# A nanobody against a molybdopterin synthase sulfur carrier subunit

The surface this nanobody covers is a mostly helical patch, edged by loops and a strand, on the molybdopterin synthase sulfur carrier subunit of a Pseudomonadota bacterium. All structures and outcomes here are computed, and none has been confirmed by experiment.

Target: MMGKVNVRFFANLKDLAGTDSLDFEIKDNMTVKEFVSKLLNELPALKAMMEQRRVFISINQEMAQNDDIIKDGDEIGLLPPFSGG

Starting nanobody: DVQLVESGGGSVQAGGSLRLSCAASGRKPGITVMAWFRQAPGKEREFVVAINTKGDITSYADSVKGRFTISVDNAKDTVYLQMNSLKPEDTAVYYCAAGRVLATRTRRYDYWGLGTQVTVSS

Structure prediction before any mutation:
């Protein structure tokens, strides 16, 4: 059975995504790395920022690593870097 | 509501070109993306290309990169798809779509045209 997560876009990522959040289907045992790959295939406008490593991933407001597992009902945050600016 | 009308479809031999147009009416705030999808017989509707209305963000499916070019004319509320170097595999009904998110999935688009047939013969 496939799960779902809510993806939240912060700061300028809202403009690229065109919304502040979207629901996204996931498979069992999906890693953050796999999720980002699927996300970029479905939302290609984000590729440039993600390839430049200007975006951090959180799971339920805690920073995530590539091998972390995403679960049904998680809130996934896409956060731009906190550069002084 | 946004209404979308495609035109410019037709038949062409492989290697030829066609230019599709999608005229939009009833533009709404927040509807900032125009896209083309296509559906060949027996297949699901697939993403071809999308552009934001500002015109500075585009994304193309790998199968059409280098051959197809999307552009927007905001004065006419019209999106164009220039299709060069056409192949029989490009044969499909081409649909214009509009939505809030530049996405490759059909469910992300709120408004759809009725489609225009493109046929590419060997």

Numbering is sequential along each chain and follows no antibody scheme. At the start, the binder's CDR3 loop makes most of the contacts, around target T19, L22, D23, N41, E42 and P44. Every mutation is in the binder, and each mutant is compared with its parent, the best design so far.

## R105W

Problem: What does R105W do in CDR3?

Solution: It is predicted to be severely damaging. R105 forms a salt bridge with target E42, which neutral tryptophan cannot do. The mutant has no reliable modelled pose, so its contacts are unknown.

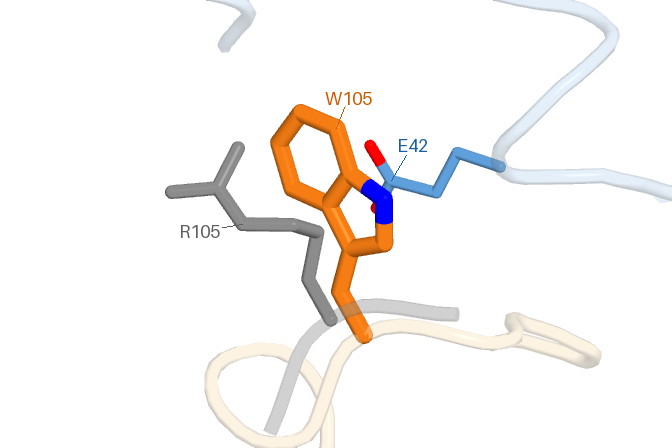
R105W near target E42, with the old side chain gray, the new one orange and target residues blue. Dashes in these pictures mark polar contacts in a single prediction; the text follows the consensus of the predictions, so the two can differ.

## R108Y

Problem: How does R108Y, further along CDR3, fare?

Solution: This mutation is predicted to improve binding. Arginine lies against target L22 and hydrogen-bonds to the D23 backbone. Tyrosine instead hydrogen-bonds to E42 and rests against E42 and L43, so a ring with a polar tip seems to suit this partly greasy, partly acidic spot. The mutant becomes the parent.

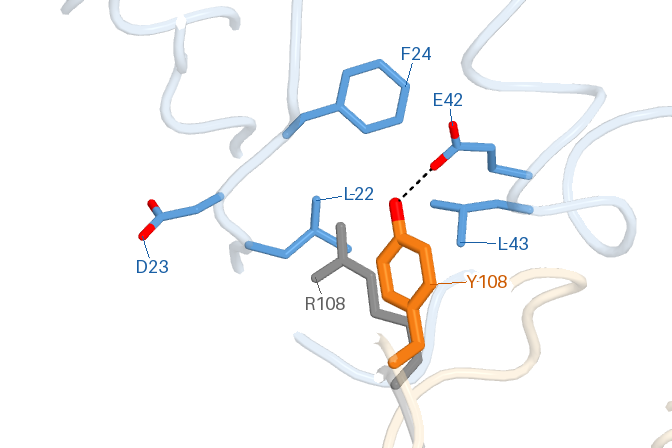
R108Y with target L22, D23, E42 and L43.

## R105S

Problem: What follows from putting a small residue in CDR3 with R105S?

Solution: Binding is predicted to be badly impaired, and again no dependable pose emerges. Serine, like tryptophan, lacks the positive charge that R105 brings to target E42, which may explain both results.

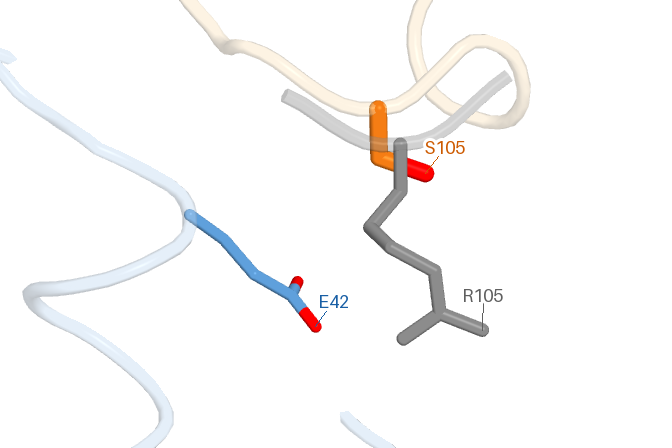
R105S near target E42.

## V101M

Problem: What is the effect of lengthening a CDR3 side chain with V101M?

Solution: The change is predicted to be highly damaging. Valine touches target T19, while methionine also reaches A17 and L22. These added contacts do not explain the loss, though a flexible chain may fit less well than a compact one.

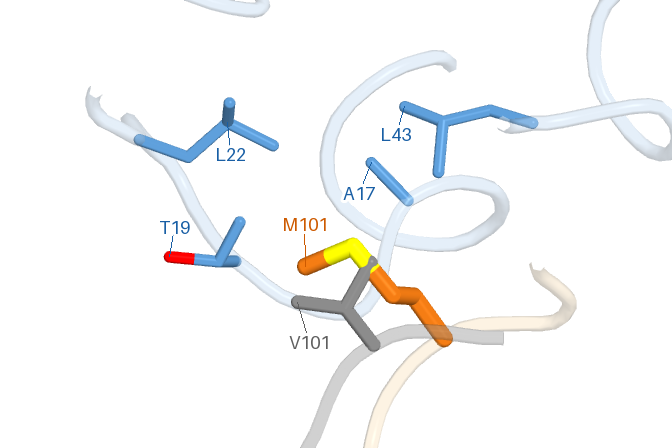
V101M with target A17, T19 and L22.

## T104S

Problem: T104S removes a methyl group from CDR3. What happens?

Solution: The removal is predicted to be advantageous. Serine keeps threonine's backbone hydrogen bonds with target N41 and E42 and its contact with P44, and adds a bond to the E42 backbone. The smaller residue may seat the loop better.

Elsewhere, binder T32, I57 and V101 gain contacts with target G18, D15 and L43, respectively, while S59 leaves P44 and R105 loses its salt bridge. T104S is carried forward.

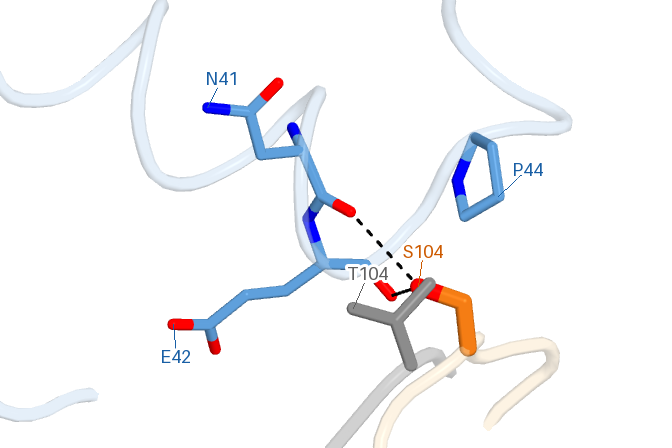
T104S with target N41, E42 and P44.

## V33N

Problem: How does V33N in CDR1 compare with the parent?

Solution: It is predicted to impair binding. Both residues only graze target G18, but binder L102 loses contact with target L16, suggesting an indirect effect on CDR3.

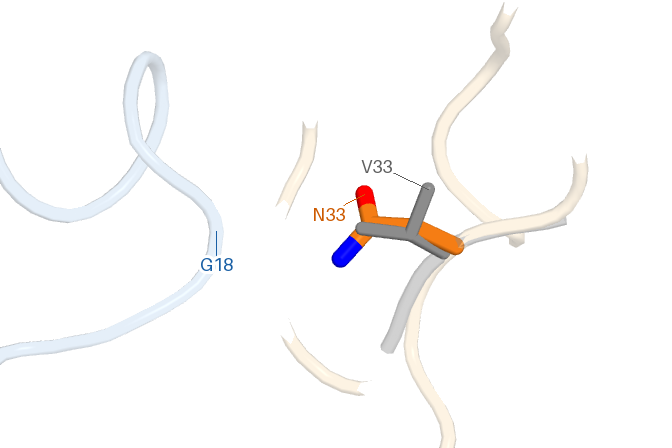
V33N near target G18.

## Y108R

Problem: What happens when Y108R restores the original CDR3 arginine?

Solution: The reversal is predicted to be strongly damaging. Arginine returns to target L22 and D23 and forms a salt bridge with E42, but gives up tyrosine's contact with L43. Binder V101 also leaves L43, and L102 leaves A45. New contacts from binder F47 and S59 around P44 apparently cannot make up for this packing.

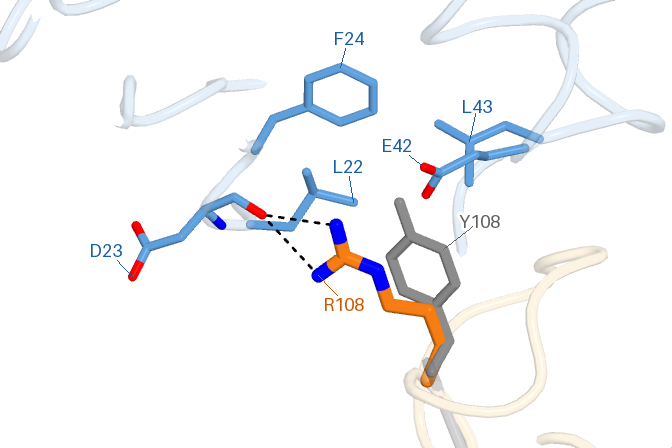
Y108R with target L22, D23, E42 and L43.

## L102Y

Problem: What does an aromatic ring do in CDR3 with L102Y?

Solution: The ring is predicted to impair binding. Leucine nestles against target L16, A17 and A45. Tyrosine keeps the backbone hydrogen bond with A17 but trades L16 for P44. Binder V101 shifts from L43 to T19 and S104 loses a bond to E42, as if the bulkier residue displaces the loop.

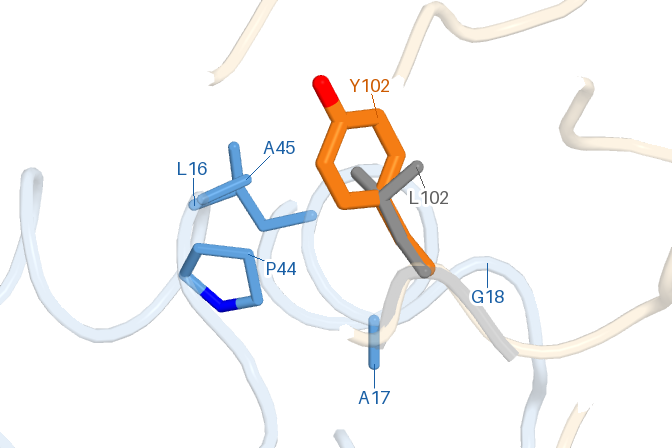
L102Y with target L16, A17, P44 and A45.

## R107M

Problem: R107M takes a charge out of CDR3. With what result?

Solution: This is predicted to impair binding sharply. R107 forms a salt bridge with target E42, whereas methionine makes no lasting contact. Binder R105 takes over the bridge but seems a poor substitute.

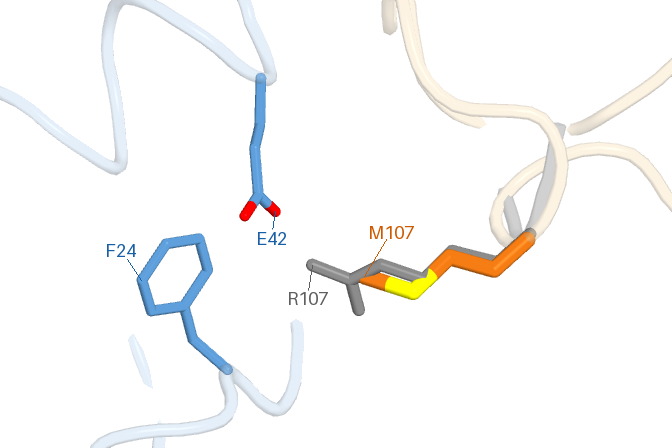
R107M with target F24 and E42.

## D56G and I57S

Problem: How do D56G and I57S fare together in CDR2?

Solution: The pair is predicted to be advantageous. Serine keeps isoleucine's contacts with target D15 and L16 and adds a hydrogen bond to D15. D56 has no stable contact, and glycine just brushes D15. Binder N52 and G55 now also bond to D15, while T32 loses its bond to G18.

Removing a negative charge near D15 and adding a hydroxyl could both help, but this mutant cannot separate them. Both enter the parent.

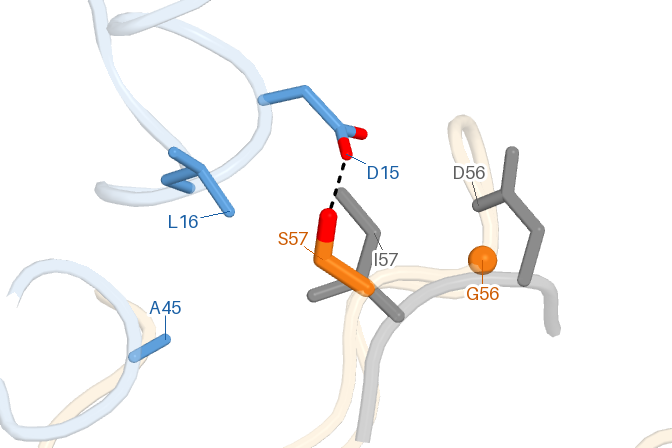
D56G and I57S with target D15, L16 and A45.

## S57L and L102I

Problem: What comes of combining S57L in CDR2 with L102I in CDR3?

Solution: Together they are predicted to be very damaging. L57 only skims target L16 and A45, and binder positions 52, 55 and 57 all lose their bonds to D15. I102 keeps A45 but loses L16 and A17, including the backbone bond. Either mutation, or both, could be responsible.

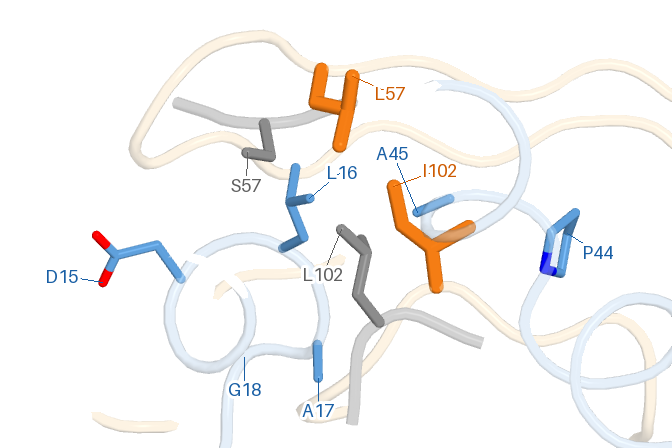
S57L and L102I with target D15, L16, A17 and A45.

## S57I

Problem: What does S57I do on its own in CDR2?

Solution: It is predicted to impair binding. Isoleucine still touches target D15 and L16 but has no hydroxyl to offer D15, and binder N52 and G55 each lose a bond to that residue. Since G56 remains, serine appears to matter in its own right.

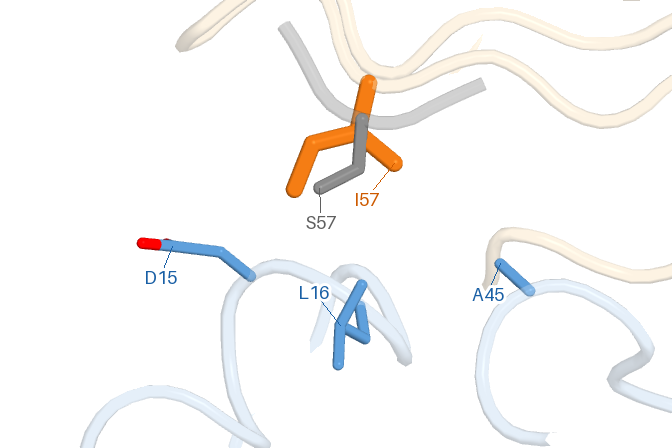
S57I with target D15, L16 and A45.

## R100K

Problem: How does the CDR3 mutation R100K fare?

Solution: The swap is predicted to be tolerated, with little change. Both positive side chains sit at the fringe of target A17, G18 and T19, so their shape probably matters little. The parent keeps R100.

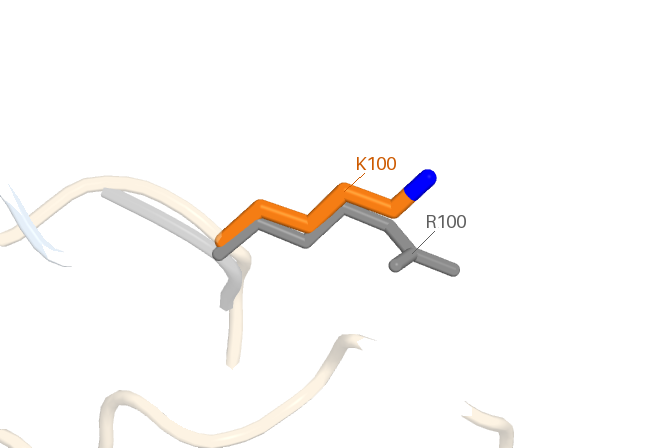
R100K, with no target residue close enough to be drawn.

## S57I and Y108S

Problem: What if S57I in CDR2 is joined by Y108S in CDR3?

Solution: The combination is predicted to be severely damaging, and no trustworthy pose is found. It removes the hydroxyl that bonds to target D15 and the ring that lies against L22 and E42. S57I alone costs less, so losing tyrosine likely adds to the harm.

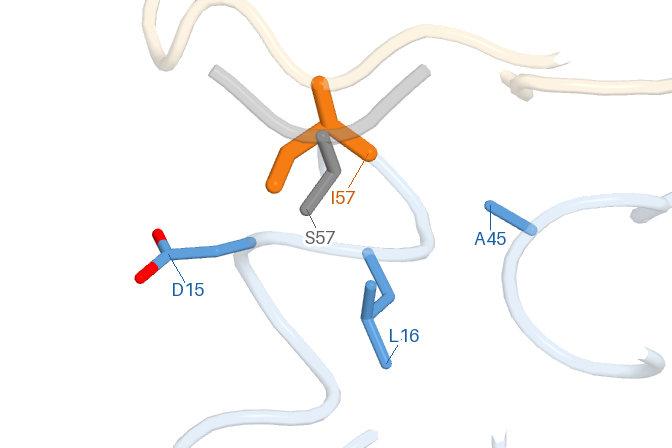
S57I with target D15, L16 and A45.

## S57Y

Problem: S57Y places a hydroxyl on a larger CDR2 side chain. What is the outcome?

Solution: Binding is predicted to be impaired. Tyrosine contacts target D15 and L16 but loses serine's hydrogen bond, and binder N52 and G55 again each lose one to D15. The hydroxyl probably needs to sit close to the backbone.

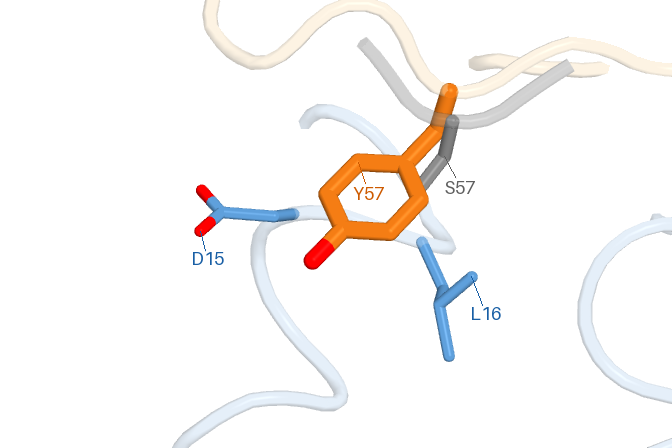
S57Y with target D15 and L16.

## R105K

Problem: What does lysine do in CDR3 with R105K?

Solution: It is predicted to be tolerated, leaving binding about the same. Like arginine, lysine lies against target E42, and it adds a hydrogen bond to N41. Given the tryptophan and serine results, a long, positive side chain seems to be what counts. R105 stays.

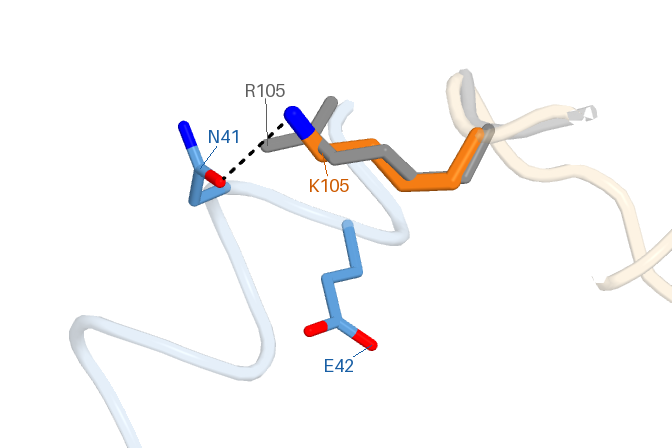
R105K with target N41 and E42.

## What this target wants

The best design carries D56G, I57S, T104S and R108Y. It is predicted to bind far better than the start, with a confidently modelled interface.

Final nanobody: DVQLVESGGGSVQAGGSLRLSCAASGRKPGITVMAWFRQAPGKEREFVVAINTKGGSTSYADSVKGRFTISVDNAKDTVYLQMNSLKPEDTAVYYCAAGRVLASRTRYYDYWGLGTQVTVSS

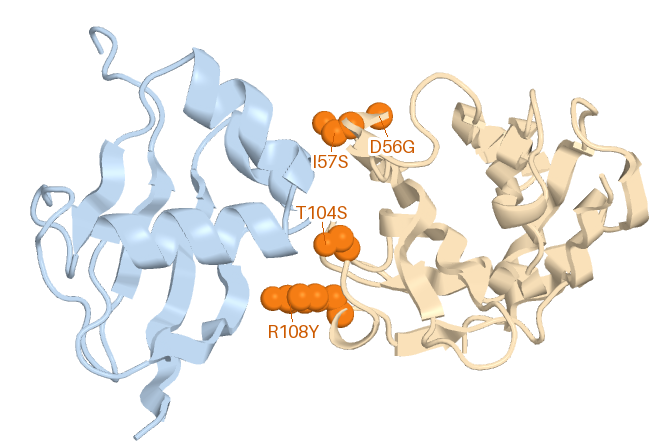
The final complex, with the target pale blue, the binder pale orange and side chains that differ from the start as orange spheres.

Around target E42, the predictions favor arginine at binder position 107, arginine or lysine at 105, tyrosine at 108, and a small serine at 104 to bond with the N41 and E42 backbone. At target D15, they favor serine at binder position 57, accompanied by G56, in a hydrogen-bond network with N52 and G55. The nonpolar surface suits mid-sized aliphatic residues, with binder V101 against target L22 and L43, and binder L102 against L16, A17 and A45.

The predictions argue against removing the charge at binder 105 or 107, enlarging 57, 101 or 102, replacing Y108 with arginine or serine, and putting asparagine at 33.